# Side-chain swaps in a minibinder against ribonuclease VapC

The binder covered a largely helical surface of ribonuclease VapC from Alphaproteobacteria, where aliphatic and aromatic side chains lay among charged residues and short loops. This 90-residue minibinder met the surface with three helices, the second supplying most of the contact.

Target sequence: MTRYLLHTNIISNVIKPEPSGSLLAWMGAQKDEDLFIASLTVAEIRRGILEKPKGKKRSSLETWFEGSEGPQALFAGRVLSFDEKAGLVWARLMANGKARGRSRSALDTIIAAVAEANECVVVTDNEKDFEDVQIINPLRSSGSQAGDDSSNGPADSI

Starting binder sequence: MSSESEEEFERVKERIERAKEMAEEFKDDPDPYDILILFFMIIAIVKQIAKIDDEEDKAVLIVALRDLLKQLYKNFNDDDDDDDDDDDDD

The two are predicted to dock like this:
């Protein structure tokens, strides 16, 4: 029943041999309906494609992006918008962060706000920047649960 | 069962091959969003492998996925990727 919002920062780990194994195993264990992405993430993918020179590579990516195997189809019904509800959460998170001297970007705060507005746990390895929302870091060693029992849940309840 | 399983198995194999081809095309001119694109191709592969019921088919696909991940590591983290820049400097 836990809803997971993927933070793009964690994706850079897919190209690393050790962290990618843990991340991908975790992803495979989750039910599809429990995994979400932000509309900003879809926009970043589209931007990356649009910035490529016209040609065969770009055309292939456009077909993938718009087709049944692309990110929109993969996460159909599970792309979360930065809407009015999330925008009001964002405003509070930005104001609270400024009051506490937080240096988190407005874009990362969008991810946090979308997560809170939609009751999601953020999947990220950037735990310091997401201390004001619930997170999970699937890159932490799962052997013997050394880091899992104390750092994520209570950070919000001090 | 088996005809649907065979169709899914072949679809995942094709997705792995397309991801390999895209990874090769990205290594010549990588930008910050190339990793994001590959990540979503890989998520799709991972989720489809998880849906494969046949354990032997799943194991074959996991080996193929592992080969893709090795290629990604070499393409975007290994010093061998620097060899491709020599052609551009000529």
């Amino acid at each position: 029943m836990t809803r997971y919002l993927l933070h793009t920062n964690i994706i850079s780990n897919v190209i690393k041999p050790e962290p990618s194994g843990s991340l991908l195993a975790w992803m495979g264990a989750q039910k599809d309906e429990d995994l979400f992405i932000a509309s900003l993430t879809v926009a970043e993918i589209r931007r990356g494609i649009l910035e490529k020179p016209k040609g065969k590579k770009r055309s292939s990516l456009e077909t993938w992006f718009e087709g049944s195997e692309g990110p929109q189809a993969l996460f159909a019904g599970r792309v979360l918008s930065f809407d009015e509800k999330a925008g009001l959460v964002w405003a509070r998170l930005m104001a609270n962060g400024k009051a506490r001297g937080r240096s988190r970007s407005a874009l990362d705060t969008i991810i946090a706000a979308v997560a809170e507005a939609n009751e999601c746990v953020v999947v990220t390895d950037n735990e310091k920047d997401f201390e004001d929302v619930q997170i999970i870091n699937p890159l932490r060693s799962s052997g013997s649960q050394a880091g899992d029992d104390s750092s994520n849940g209570p950070a919000d309840s001090i | 069962m088996s005809s649907e399983s065979e169709e899914e198995f072949e679809r995942v194999k094709e997705r792995i091959e397309r991801a390999k081809e895209m990874a090769e095309e990205f290594k010549d001119d990588p930008d910050p969003y190339d990793i994001l694109i590959l990540f979503f191709m890989i998520i799709a592969i991972v989720k489809q492998i998880a849906k494969i019921d046949d354990e032997e088919d799943k194991a074959v696909l996991i080996v193929a996925l592992r080969d893709l991940l090795k290629q990604l590591y070499k393409n975007f983290n290994d010093d061998d990727d620097d060899d491709d820049d020599d052609d551009d400097d000529d």

Each round tested one or two swaps against the parent sequence, meaning the best design up to that point. All structures and binding changes described here were predicted by a computational model, and none was measured.

## 1. Arg15 and Arg18

With lysine in place of Arg15 and aspartate in place of Arg18, the binder ranked level with the parent sequence, which was kept. Both arginines, on the first helix, had formed salt bridges with the target's loop residue Glu69. Lys15 preserved its bridge while Asp18 made no lasting contact, suggesting that the bridge from position 18 was dispensable.

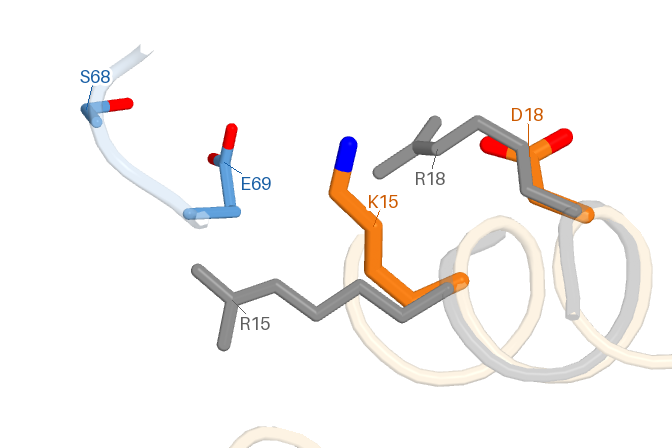
The Lys15 and Asp18 swaps near target Ser68 and Glu69, with old side chains gray, new ones orange and target residues blue. Dashes in these pictures mark polar contacts in a single prediction; a bond that most other predictions lack is treated as absent in the text.

## 2. Ile42

Leucine in place of Ile42 left the ranking essentially unchanged and was not adopted. Both isomers, on the second helix, lay against target Val14 and Leu24, so this hydrophobic patch appeared to accept either branching pattern.

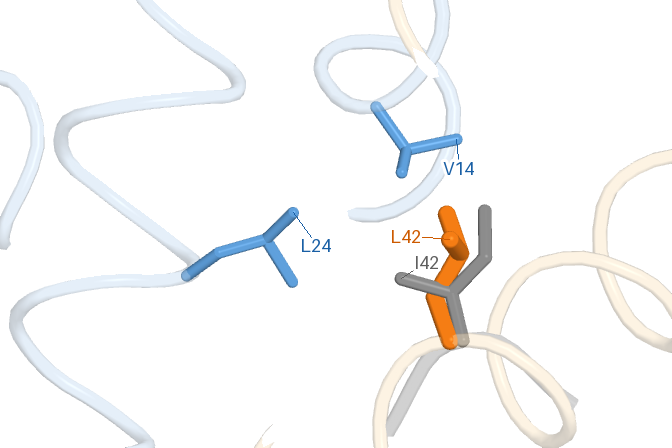
Leucine in place of Ile42, beside target Val14 and Leu24.

## 3. Leu36 and Asn77

Tryptophan in place of Leu36, with tyrosine in place of Asn77, ranked worse. Trp36 kept the leucine's contacts with target Ile11, Glu44 and Ile45 and added Thr8. On the third helix, Tyr77 traded a hydrogen bond to the backbone of target Ile15 for one to Ser12, and rested against Ile15 and Lys16. Crowding or the lost bond may have been costly, but neither swap was isolated.

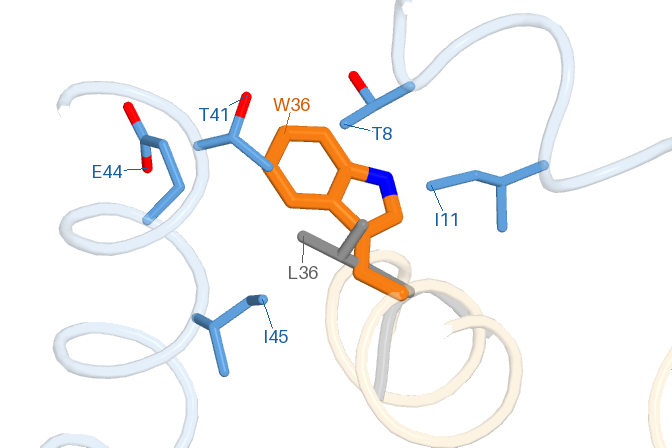
Tryptophan in place of Leu36, among target Thr8, Ile11, Glu44 and Ile45.

## 4. Arg15 and Phe76

A binder carrying leucine in place of Arg15 and valine in place of Phe76 was about as likely to bind as the parent sequence, by the model, and was set aside. Leu15 still touched target Glu69 without a salt bridge, and the smaller Val76 still reached target Ile15. The swaps could have been individually neutral or could have cancelled.

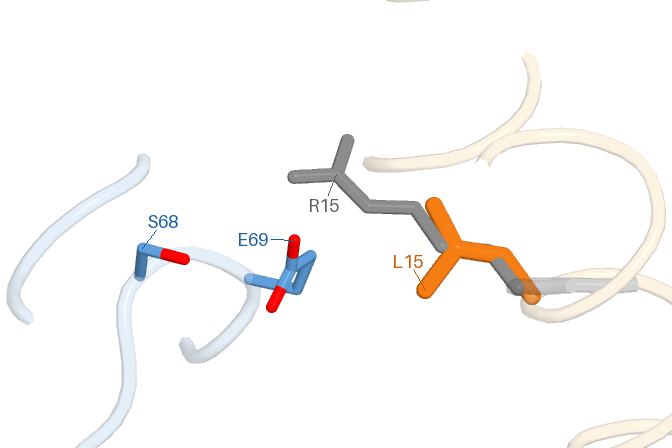
Leucine in place of Arg15, near target Ser68 and Glu69.

## 5. Lys51 and Tyr73

Tyrosine in place of Lys51 and tryptophan in place of Tyr73 together made no clear difference in rank. Tyr51 only grazed target Asp32, with which the lysine had formed a salt bridge. Trp73 covered the target's Lys16 and Pro17 loop, as the tyrosine had. Binder Lys47 also paired with Asp32, perhaps making Lys51 redundant.

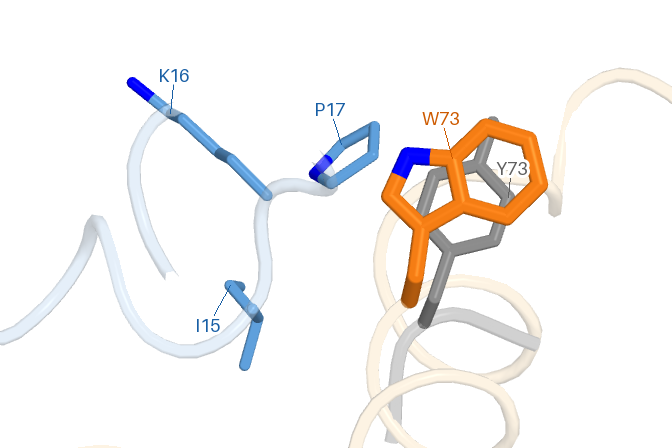
Tryptophan in place of Tyr73, beside target Ile15, Lys16 and Pro17.

## 6. Phe40

Valine in place of Phe40 ranked about the same. From the second helix, the phenylalanine had reached into a largely hydrophobic pocket formed by target Ile37, Thr41, Ile45, Trp64, Pro71 and Phe75. Valine retained only Trp64 and Pro71, and the contacts did not explain why so much lost packing mattered so little.

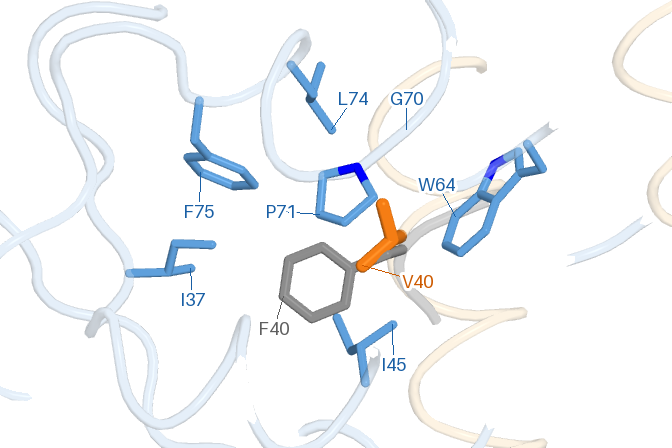
Valine in place of Phe40, with target Ile37, Ile45, Trp64, Pro71 and Phe75.

## 7. Phe40

With tyrosine in place of Phe40, the binder was no more or less likely to bind, by the model. The ring kept the phenylalanine's target partners except Pro71, and its hydroxyl gained no hydrogen bond to the target. The pocket seemed tolerant of different uncharged side chains, and Phe40 stayed.

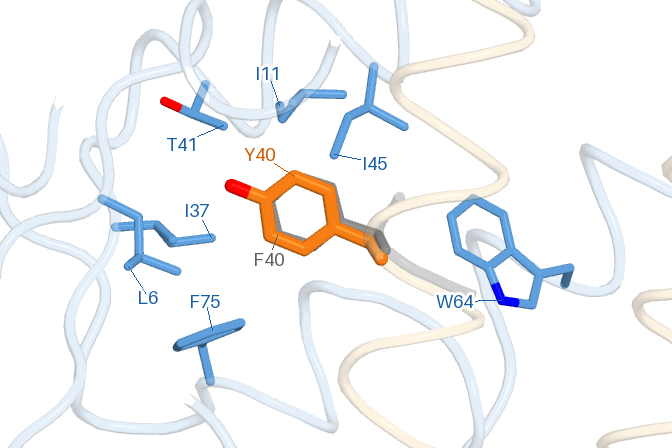
Tyrosine in place of Phe40, among target Ile37, Thr41, Ile45, Trp64 and Phe75.

## 8. Glu25 and Tyr73

Aspartate in place of Glu25, combined with histidine in place of Tyr73, roughly matched the parent sequence in rank. Asp25, on the first helix, stayed against target Lys57 and added a hydrogen bond involving backbone. The smaller ring of His73 held target Pro17 but lost Lys16. As in round 5, that loop appeared undemanding about ring size.

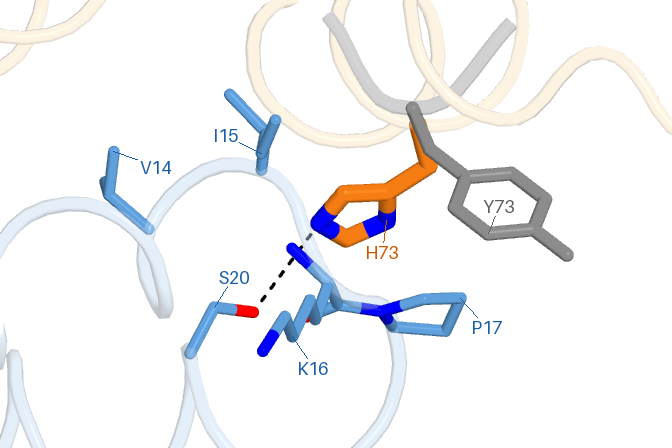
Histidine in place of Tyr73, near target Lys16 and Pro17.

## 9. Leu72

Alanine in place of Leu72 did not appreciably shift the ranking. The leucine, on the third helix, had only brushed target Ile15, whereas Ala72 and binder Tyr73 both settled against it. Meanwhile, binder Lys47 lost its packing with target Asp32. The shorter side chain may have allowed a closer approach, but the starting design remained the parent sequence.

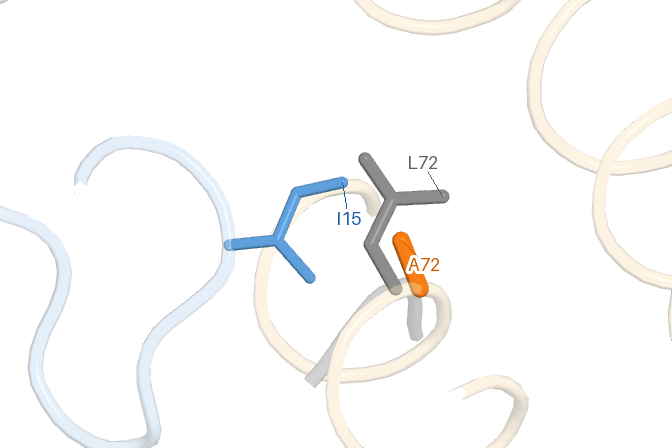
Alanine in place of Leu72, next to target Ile15.

## 10. Phe39 and Met41

The binder became less likely to bind, by the model, with tryptophan in place of Phe39 and phenylalanine in place of Met41. Trp39 kept target Ile11, lost Val14 and spread to Thr8, Ile10, Leu23 and Met27, while Phe41 met target Trp64 as the methionine had. Binder Ile35 and Ile42 lost target Ile15 and Leu24, respectively, so the combined bulk may have unseated the second helix.

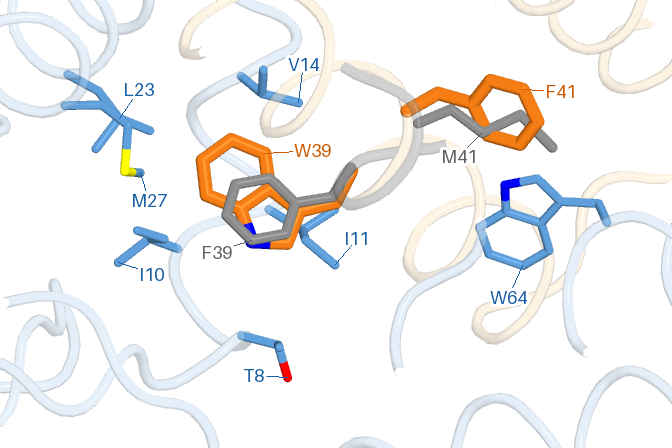
The Trp39 and Phe41 swaps, with target Ile11, Val14, Leu23, Met27 and Trp64.

## 11. Arg15 and Asn77

Aspartate in place of Arg15, together with leucine in place of Asn77, ranked far worse. Asp15 put a negative charge close to target Glu69, where there had been a salt bridge. Leu77 lay against target Ile15 and Lys16, but its side chain could not hydrogen-bond to the Ile15 backbone as asparagine had. Repulsion and the missing bond were both plausible causes.

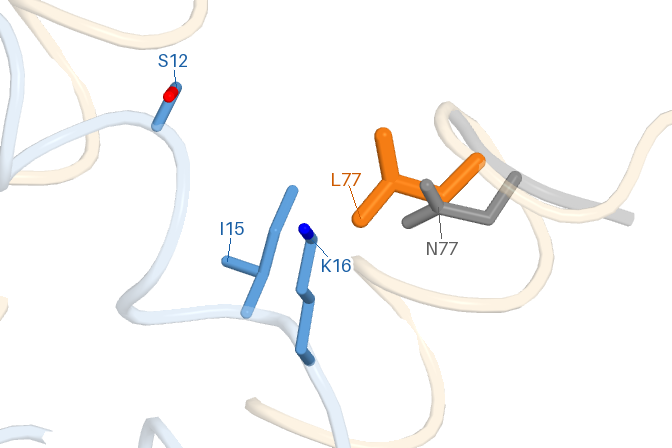
Leucine in place of Asn77, near target Ser12, Ile15 and Lys16.

## 12. Leu69 and Phe76

Phenylalanine in place of Leu69 and leucine in place of Phe76 lowered the binder's rank. On the third helix, Phe69 kept target Leu24 and added Val14, which binder Ile42 lost, while Leu76 still touched target Ile15. That Ile42 contact had also disappeared in neutral rounds, so the contacts offered no clear explanation.

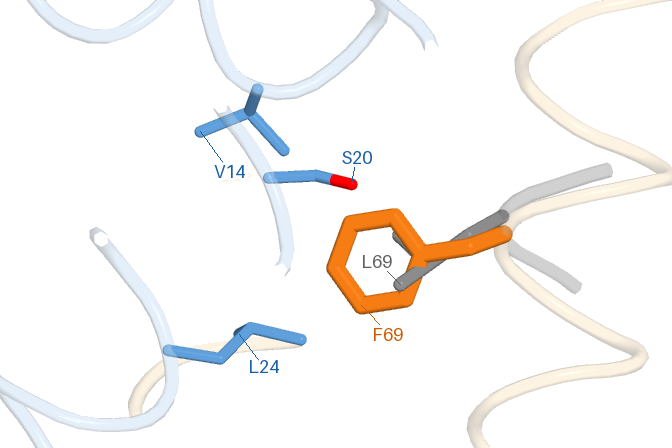
Phenylalanine in place of Leu69, beside target Val14, Ser20 and Leu24.

## 13. Phe40 and Val46

With aspartate in place of Phe40 and tyrosine in place of Val46, the design ranked worse. Asp40 touched only target Trp64 and Pro71, as the tolerated valine had, but brought a charge to the hydrophobic pocket. Tyr46 kept target Leu24, left Met27, reached Val14, Ser20 and Leu23, and hydrogen-bonded to the Ser20 backbone. Binder Leu36, Phe39 and Ile42 each lost a hydrophobic partner. Either the charge or the bulk could have been responsible.

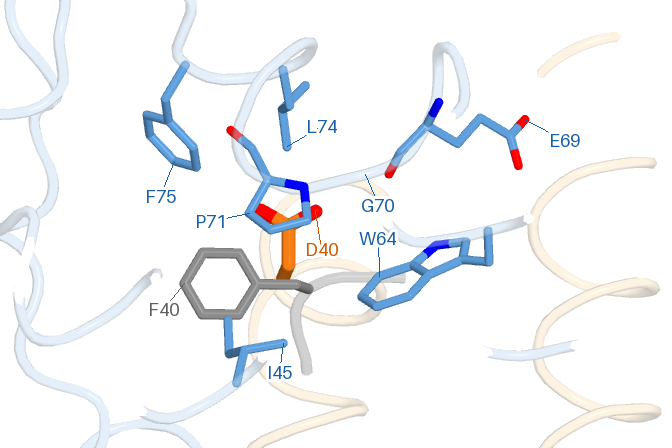
Aspartate in place of Phe40, with target Ile45, Trp64, Pro71 and Phe75.

## 14. Leu36

Alanine in place of Leu36 made the binder less likely to bind, by the model. The methyl group reached target Ile11 but no longer Glu44 or Ile45, and binder Tyr33 lost its packing against target Arg47. A new contact between binder Ile37 and target Ile49 did not compensate. Alongside round 3, this suggested that a medium-sized hydrophobic side chain suited the site.

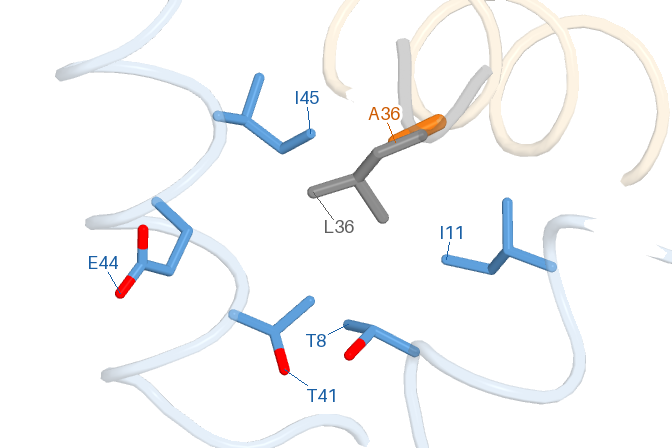
Alanine in place of Leu36, among target Ile11, Glu44 and Ile45.

## 15. Arg15

Leucine in place of Arg15, this time alone, ranked better and became the parent sequence. Leu15 rested against target Glu69 without the salt bridge, and binder Ile42 lost target Val14. The contacts did not explain the gain, although a compact, neutral side chain may have been easier to accommodate than arginine or lysine. The comparison with round 4 implied that Val76 had offset this benefit.

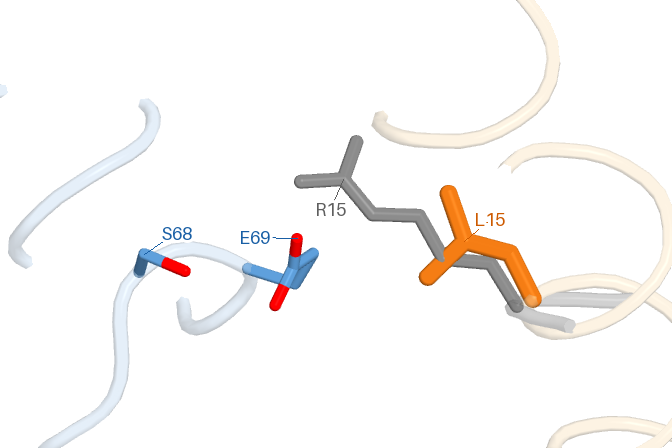
Leucine in place of Arg15, beside target Ser68 and Glu69.

## 16. Arg18 and Gln48

Adding phenylalanine in place of Arg18 and histidine in place of Gln48 made the binder more likely to bind, by the model, and both swaps were carried forward. In the parent sequence, Arg18 had scarcely reached target Glu69 and Gln48 had no stable target partner. Phe18 now lay against target Ser60 and Trp64, while His48, on the second helix, hydrogen-bonded to Glu69. Binder Arg11 also met Glu69, although binder Ile37 lost target Leu61. Aromatic packing and the new polar contact may both have helped.

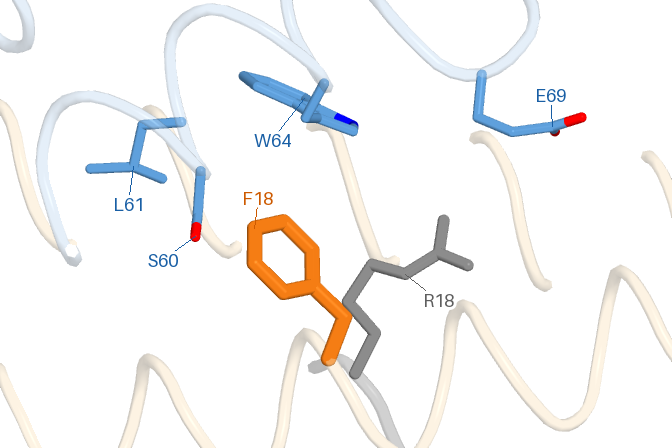
Phenylalanine in place of Arg18, with target Ser60, Leu61, Trp64 and Glu69.

## 17. Met22

Tyrosine in place of Met22 ranked worse than the updated parent sequence and was discarded. Tyr22, on the first helix, kept the methionine's contact with target Leu61 and added Lys52, but binder Phe26 lost Lys52, Lys57 and Leu61. The rigid ring probably displaced a neighbor that the flexible methionine had left room for.

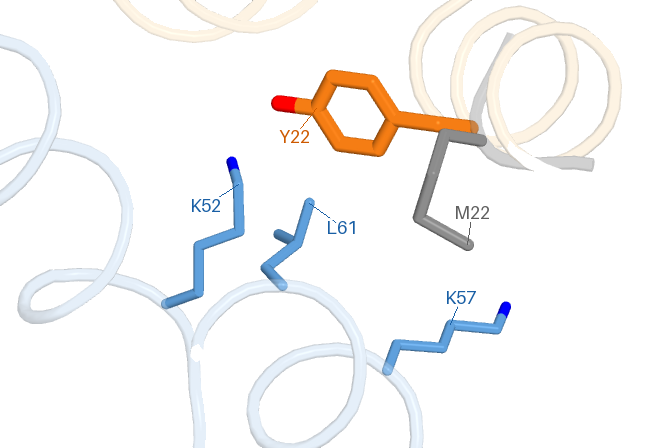
Tyrosine in place of Met22, near target Lys52, Lys57 and Leu61.

## What the predictions favored

The best design came from round 16 and carried Leu15, Phe18 and His48. It ranked better than the start, and its interface was predicted with confidence.

Final binder sequence: MSSESEEEFERVKELIEFAKEMAEEFKDDPDPYDILILFFMIIAIVKHIAKIDDEEDKAVLIVALRDLLKQLYKNFNDDDDDDDDDDDDD

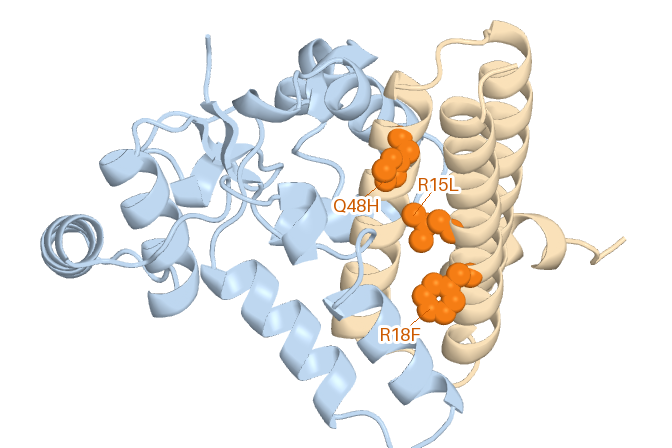
The final complex, with the target pale blue, the binder pale orange and side chains that differ from the start as orange spheres.

The predictions favored a hydrophobic second helix at the center of the interface. Binder Leu36, against target Ile11 and Ile45, had the clearest support. Phe39, Phe40, Ile42, Ile43 and Val46 completed the binder's core contacts, with position 40 accepting valine or tyrosine and position 42 leucine.

Around this core, the model preferred leucine at binder position 15, and an aromatic ring at 18 against target Trp64 combined with a hydrogen-bonding histidine at 48 facing target Glu69. It also favored flexible Met22 beside binder Phe26. Binder Asp34 and Lys47 kept salt bridges with target Lys52 and Asp32, though neither was varied. Binder Asn77 appeared worth keeping for its backbone hydrogen bond, since both designs lacking it ranked worse, albeit with a second swap.

The predictions argued against alanine at binder position 36 and tyrosine at 22. Less certainly, because the swaps came in pairs, they disfavored shrinking Phe76, adding bulky rings at 36, 39, 41, 46 or 69, and placing a negative charge beside target Glu69 or in the hydrophobic pocket.